# Designing a minibinder for CheW

The target is the purine-binding chemotaxis protein CheW from Cytophagales.

Target sequence: METASVSGAYLTFLLGDEKFAVHVDNVQEVVELNQITKVPNTPDYMLGIINLRGRVLPLLDTRLKLGLPAGERTSKNRILILEIAEADEKTIQIGAIVDVAREVVEINMQQIQKPADIDSYRHSTPVTGIVNNQGDITMIIDINKVFSTADISIVNEF

Starting binder sequence: MTLKEKAEIIVKKYPELPDDYPELFEKLLRAAGIKDLTPEQIEAIKSGKDIPAEIFIKILKEGKKRGGPFKELAKLLLALRRN

Folding the sequences together gives this model.
């Protein structure tokens, strides 16, 4: 499935003070932060595993995956339950922590400003566009360029 | 307060919607697995904030899944959002 920026419903969220948006089709649900079971010897962005109504899911730090500093946990933290692409047109579910889940908004394709030139060095960047609302910048991300099955290989066997 | 009364509070924020839409919205909430709204959620909506994202995602997905008047209501709520 093509994951480029398209018109539709987007979930906006914060990482630090920066505003991001992801297409709602990739978001299964938004839940509160719950108990995290750490997995030893994993990268810093691999926070551990969580139990969602009997299902065990990996929890990843979205801030660290995007090269942003991790913050302290707060009551405003939310977990986005995301569907990311796997081989053979399959998807898997992961949890991604964000600082604040804001709102669901309609974004029209004409509102989206694409990067000036998406060449071979930048085609892997997770930011696929921006929406500039009178200086209020929202970065649209392709979740499949932020997270991959490689990020969860050690815990995927659970 | 009943889920019906809570649905009325939400729908009344959008005067553009028909008078029978609170009942339709209650049905959509129940279809999406939402049996109640917390006092904190209701107070946020009363203070001018939009429907919380965790609720809105569920109603959008359920509306898309079921189609018909549920899909149209979910789309109208999205188009009429106050941000």
């Amino acid at each position: 499935m093509e994951t480029a920026s398209v018109s539709g419903a987007y979930l906006t969220f914060l990482l630090g003070d920066e505003k991001f948006a992801v297409h709602v089709d990739n978001v299964q649900e938004v839940v509160e932060l719950n108990q995290i079971t750490k997995v030893p010897n994993t990268p810093d962005y691999m926070l551990g595993i969580i139990n969602l109504r009997g299902r065990v899911l990996p929890l990843l730090d979205t801030r660290l995956k995007l090269g942003l500093p991790a913050g302290e946990r707060t009551s405003k933290n939310r977990i986005l339950i995301l569907e990311i692409a796997e081989a053979d047109e399959k998807t898997i579910q992961i949890g991604a922590i964000v600082d604040v889940a804001r709102e669901v908004v309609e974004i029209n394709m004409q509102q989206i400003q694409k990067p000036a030139d998406i060449d071979s060095y930048r085609h892997s960047t997770p930011v696929t566009g921006i929406v500039n609302n009178q200086g209020d910048i929202t970065m649209i991300i392709d979740i499949n360029k932020v997270f991959s099955t490689a990020d969860i290989s050690i815990v995927n066997e659970f | 307060m009943t889920l019906k009364e809570k649905a009325e509070i939400i729908v009344k924020k959008y005067p553009e919607l028909p008078d029978d839409y609170p009942e339709l919205f209650e049905k959509l909430l129940r279809a999406a697995g939402i049996k109640d709204l917390t006092p904190e959620q209701i107070e946020a909506i009363k203070s001018g904030k939009d429907i919380p994202a965790e609720i809105f995602i569920k109603i959008l997905k359920e509306g898309k899944k079921r189609g018909g008047p549920f899909k149209e209501l979910a789309k109208l709520l999205l188009a009429l959002r106050r941000n």

Nothing here was measured: every structure and outcome is a computed prediction.

## 1. E54Q and K64Q

Do E54Q and K64Q leave predicted binding better or worse than in the starting design? Far worse, so the starting design remains the current lead. On binder helix 4, E54 rests against target V30 and K64 forms a salt bridge with target D25. With both charges removed, the binder has no reliable placement, though either mutation could be responsible.

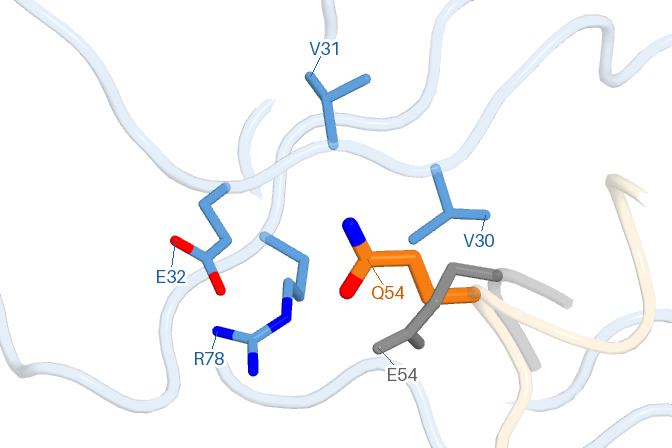
E54Q near target V30, V31 and E32, with the old side chain gray, the new one orange and target residues blue. Each close-up shows one of several predicted models, with close polar atoms joined by dashes; only those that persist from model to model count as bonds in the text.

## 2. K64L and R81S

Should K64L with R81S be classed as affinity-enhancing, affinity-reducing or neutral? Strongly affinity-reducing, the model predicts. In the current lead, K64 pairs with target D25, while R81 pairs with target E103 and hydrogen-bonds to the backbone of target V104. Neither replacement can form a salt bridge, and giving up both at once may be why no convincing complex emerges.

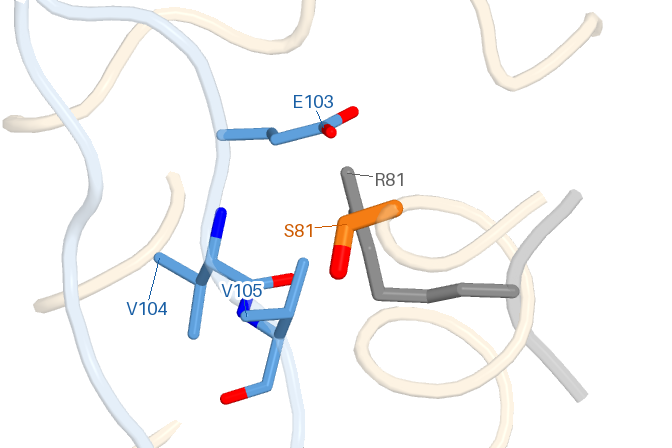
R81S beside target E103, V104 and V105, with the variant laid onto the earlier pose.

## 3. F56I and K58R

Do F56I and K58R improve binding, or are they a liability? They are a predicted liability. Binder I56 still meets target V104, while R58 loses the faint contact that K58 has with target E29. Isoleucine may fill the space less well than an aromatic ring, but the modest contact changes do not clearly explain the decline.

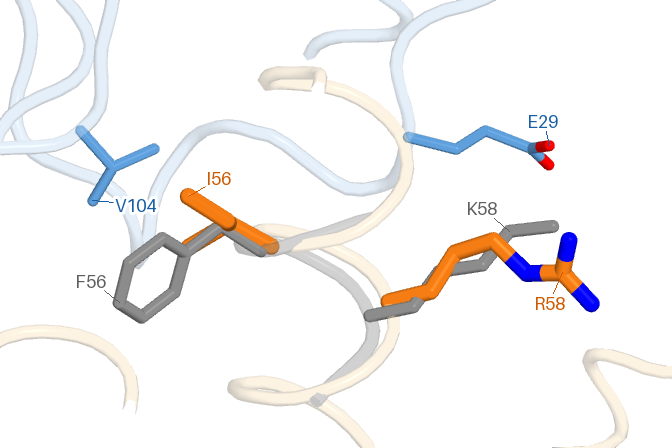
F56I and K58R with target V104 and E29.

## 4. K64E and L78F

With K64E and L78F, is the binder expected to hold CheW better or worse than the current lead? Much worse. Binder L78, on helix 5, nestles against target strand residues A9, V104, V105 and E106, where phenylalanine may be too bulky. K64E puts a negative charge opposite target D25, probably turning attraction into repulsion. The variant's position on the target becomes uncertain.

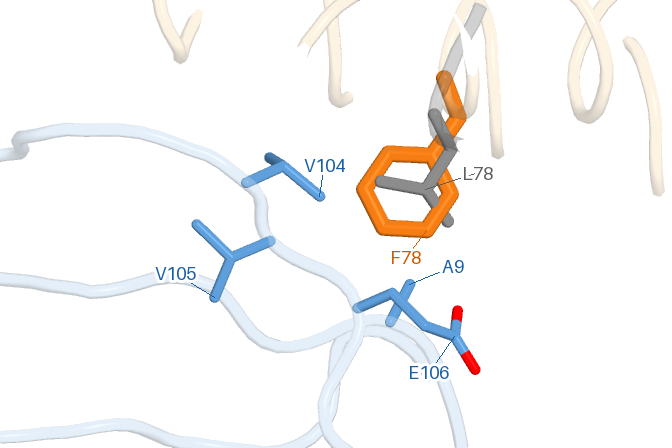
L78F against target A9, V104, V105 and E106.

## 5. A53D, E54N and N83K

Do A53D, E54N and N83K raise affinity, lower it or leave it unchanged? They sharply lower predicted affinity. Binder A53 grazes target L11 and R102 to V104, binder E54 meets target V30, and binder N83 brushes target V105. The variant cannot be docked with confidence. An aspartate near the target's nonpolar L11 and acidic E103 is one plausible cause.

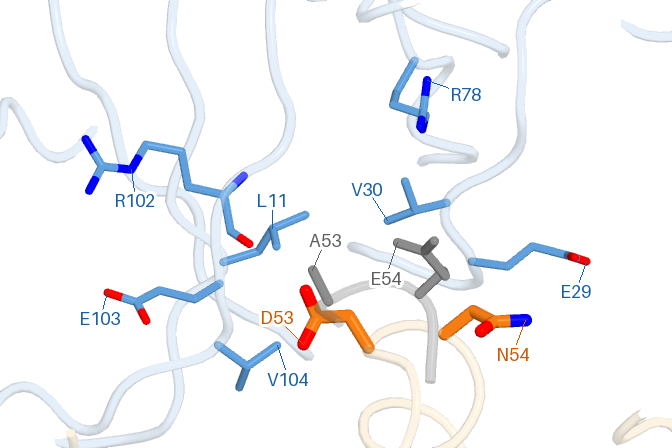
A53D and E54N among target L11, V30, R102, E103 and V104.

## 6. L60Q and K61R

Are L60Q and K61R a help to binding or a liability? A serious liability, by prediction. Binder K61 hydrogen-bonds to the backbone of target V24 and V27 and lies against Q28, while binder L60 lightly touches target A9 and V104. No dependable arrangement remains. Arginine's broad tip may fit the lysine's site poorly, and glutamine brings polarity to a nonpolar spot.

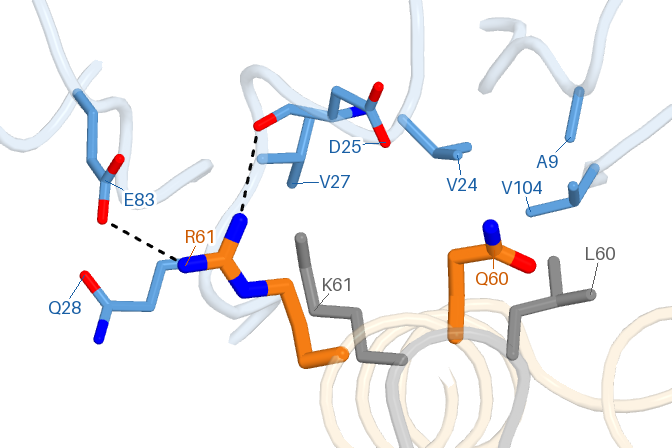
K61R and L60Q with target A9, V24, V27, Q28 and V104.

## 7. A53R, E54L and K61R

Do A53R, E54L and K61R make modelled binding better or worse than the current lead's? Far worse. A long, charged side chain replaces binder A53 near target R102, and leucine replaces binder E54 beside target V30. The model finds no trustworthy placement. K61R features in two large setbacks now, which casts suspicion on it without isolating it.

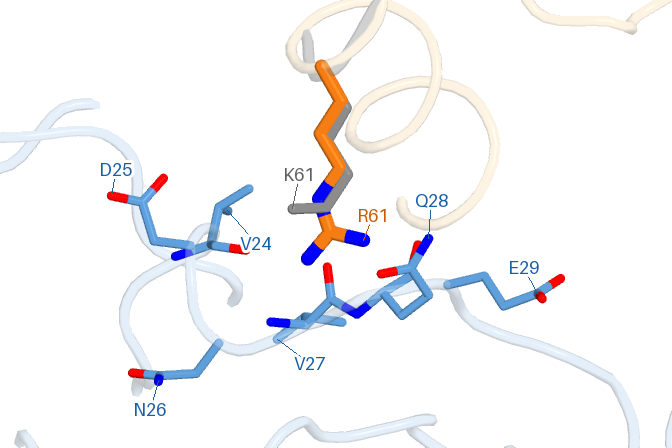
K61R near target V24, D25, V27 and Q28, with the variant laid onto the earlier pose.

## 8. K27S and K61N

Is the combination of K27S and K61N affinity-enhancing, affinity-reducing or neutral? It is computed to be affinity-reducing. Binder position 27 has no lasting target contact either way. Binder N61 hydrogen-bonds to the backbone of target V27 and Q28 but loses the lysine's bond to V24 and its packing against Q28. Asparagine may be too short to span this site.

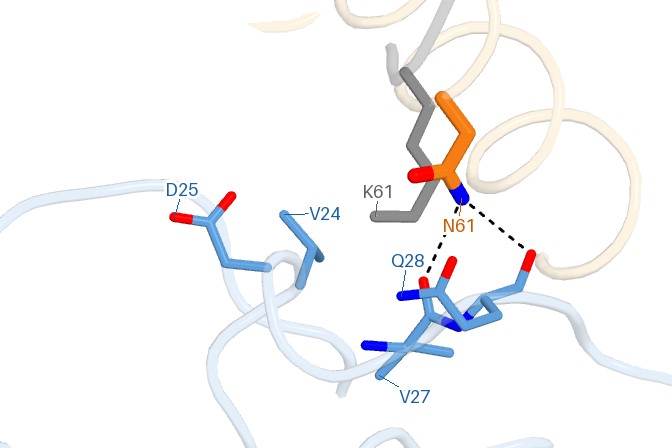
K61N with target V24, D25, V27 and Q28.

## 9. I57W and N83Y

Do I57W and N83Y improve binding or hinder it? They are predicted to hinder it severely. Binder I57 sits against target V24 and V104, whereas binder N83 only skims target V105. With two large aromatics in their place, the complex is poorly defined. Tryptophan may overfill the space by the valines, although the tyrosine could contribute.

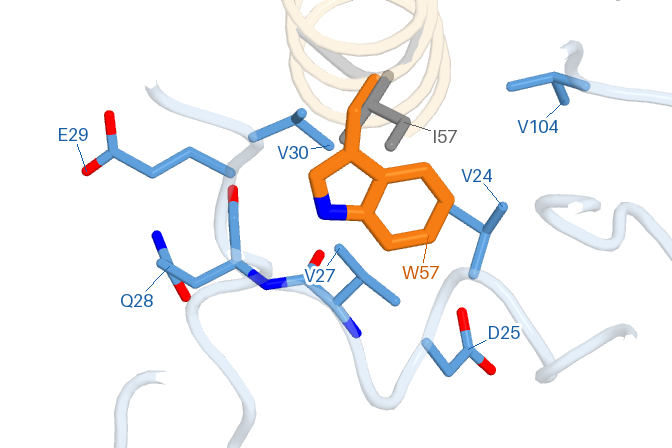
I57W among target V24, V27, V30 and V104, with the variant laid onto the earlier pose.

## 10. L78I and R81K

Is binding expected to be better or worse with L78I and R81K? Worse. Binder I78 keeps target E106 but no longer reaches A9, V104 or V105. Binder K81 retains the hydrogen bond to target V104's backbone but loses the E103 salt bridge, and binder K61 stops packing against target Q28. Shape appears to matter even when charge and hydrophobicity are preserved.

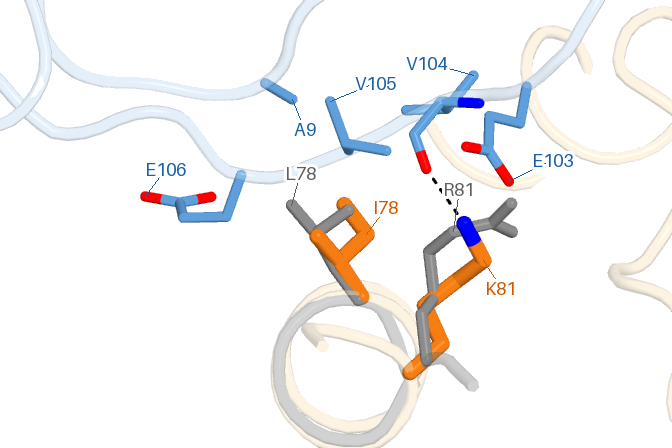
L78I and R81K with target A9 and E103 to E106.

## 11. F56A and I57F

Would F56A with I57F enhance affinity, reduce it or have no effect? The prediction is a large reduction. Binder F56 and I57 both cover target V104, and I57 also meets target V24. Removing one ring and adding another next door leaves no credible binding mode, suggesting that hydrophobic bulk cannot simply be moved along the helix.

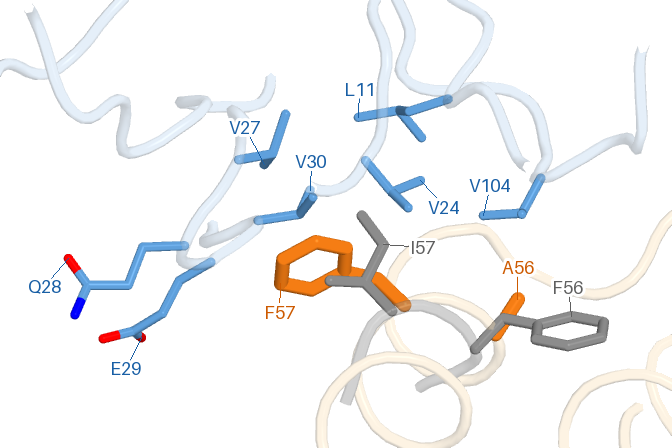
I57F and F56A near target L11, V24, V27 and V104.

## 12. A53P and N83L

Do A53P and N83L improve binding, or are they a liability? They improve predicted binding, and this variant becomes the current lead. Where binder A53 made only glancing contacts, P53 presses against target A101 and R102. Binder N83 hardly reached target V105, but L83 packs against V105, I107 and V131, and its backbone hydrogen-bonds to target Q111 and the backbone of E106. Leucine probably anchors the binder's tail on this nonpolar patch, though proline may share the credit.

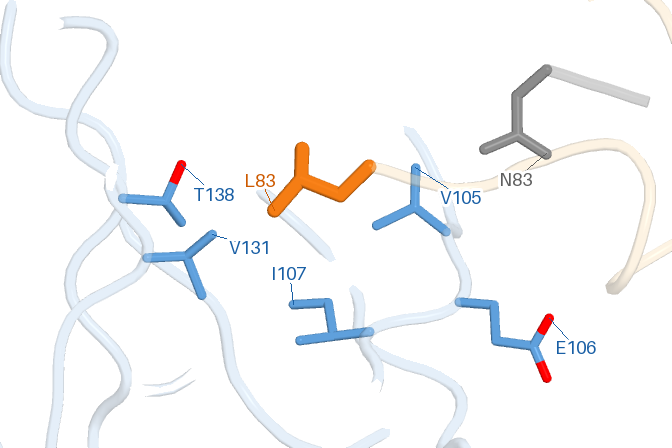
N83L with target V105, E106, I107 and V131, with the old binder laid onto the new pose.

## 13. A44R and K49R

Do A44R and K49R leave computed binding better or worse than the current lead's? Better, and both are carried forward. Binder A44, on helix 3, has no stable target contact, whereas R44 hydrogen-bonds to the backbone of target R102. Binder position 49 stays unengaged. Arginine's reach at 44 is the likelier explanation, but neither mutation is tested alone.

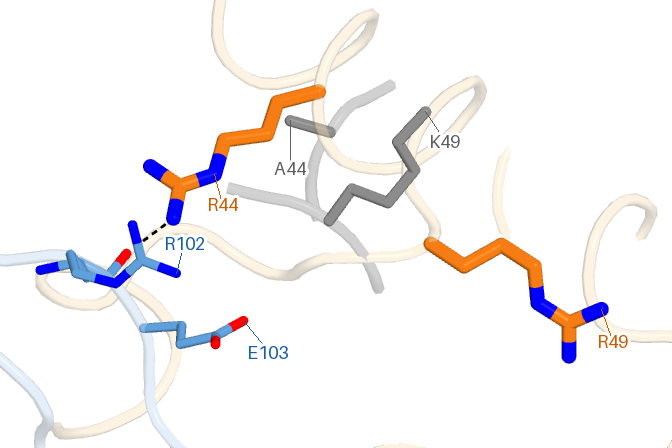
A44R and K49R near target R102 and E103, with the old binder laid onto the new pose.

## 14. D50S, I57L and R81M

Are D50S, I57L and R81M together affinity-enhancing, affinity-reducing or neutral? Strongly affinity-reducing in the model. In the current lead, I57 contacts target L11, V24, V27 and V104; L57 gives up L11 and V104 and picks up E29. D50S removes a like charge near target E103, but R81M forfeits the salt bridge there. Binder R82 also loses its salt bridge to target E106, and binder L83 its bond to target Q111. Leucine's different branching may unsettle the central packing.

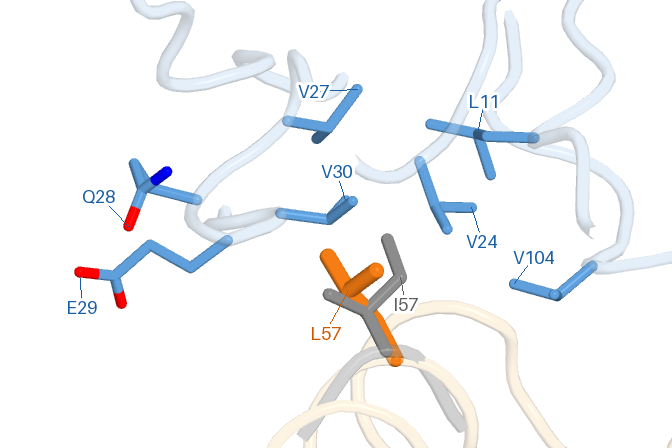
I57L among target L11, V24, V27, E29 and V104.

## 15. I45L, F56M and R81M

Are I45L, F56M and R81M an asset to binding or a liability? A predicted liability. Binder position 45 makes no sustained target contact, and M56 keeps the contact with target V104. Binder M81 trades the salt bridge with target E103 for packing against V105. Binder L83 loses its hydrogen bonds to target E106 and Q111, so a looser tail may explain the result.

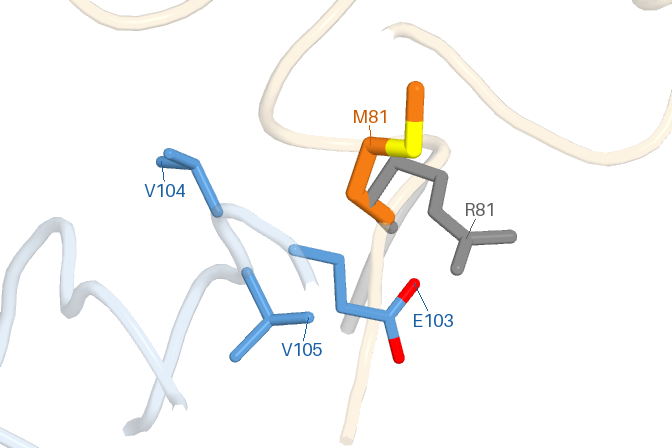
R81M beside target E103, V104 and V105.

## 16. D50S and A79S

Do D50S and A79S leave binding better or worse? Neither: predicted binding is about equal, and the current lead stays. Binder S50 replaces a close approach of like charges with a hydrogen bond to target E103. Binder S79, like the alanine, just brushes target E106, and binder L83 gains contact with target T138. These favorable-looking changes bring no clear net benefit.

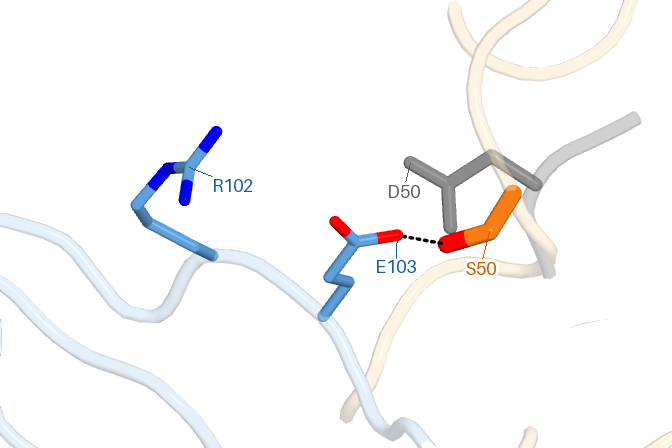
D50S with target R102 and E103.

## 17. F25L, D50S and R81N

Should F25L, D50S and R81N be classed as affinity-enhancing, affinity-reducing or neutral? Affinity-enhancing, by prediction, so all three join the current lead. Binder position 25 stays out of the interface. Binder S50 hydrogen-bonds to target E103, which binder P53 now also touches. Binder N81 keeps its backbone bond to target E106 but lacks the E103 salt bridge, and binder K64 loses its bridge to target D25. Neutral partners may suit E103 here, but the contacts do not single out a cause.

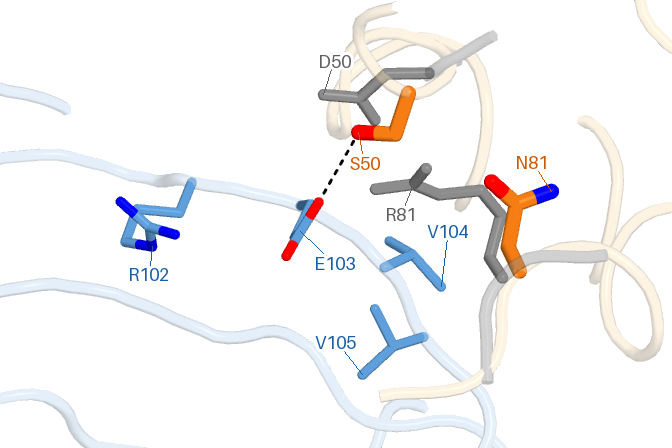
R81N and D50S beside target R102 to V105.

## What the predictions favor against CheW

Variant 17 is the best design overall and is predicted to bind far better than the start. It carries F25L, A44R, K49R, D50S, A53P, R81N and N83L.

Final binder sequence: MTLKEKAEIIVKKYPELPDDYPELLEKLLRAAGIKDLTPEQIERIKSGRSIPPEIFIKILKEGKKRGGPFKELAKLLLALNRL

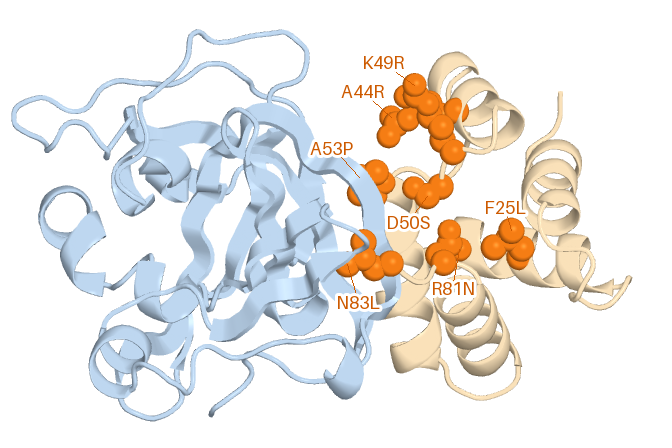
The final complex, with the target pale blue, the binder pale orange and side chains that differ from the start as orange spheres.

The predictions favor closely fitted nonpolar side chains. On binder helix 4, P53 meets target L11 and A101 to E103, F56 covers target V104, and I57 spans target V24, V27 and V104. Further along, binder L78 meets target A9, V105 and E106, and binder L83 occupies the patch of target V105, I107 and V131.

The favored polar contacts often involve the target's backbone: binder K61 bonds to that of V24 and V27, and the main chain of binder N81 and L83 to that of E106. Binder S50 offers target E103 a hydroxyl, and binder R82 offers target E106 a positive charge. The starting salt bridges from binder positions 64 and 81 appear dispensable in this setting.

The predictions discourage aromatics or leucine at binder position 57, smaller residues at 56, charges at 53, methionine at 81, and replacement of K61 or L78. Every variant combines mutations, so each of these preferences is an inference.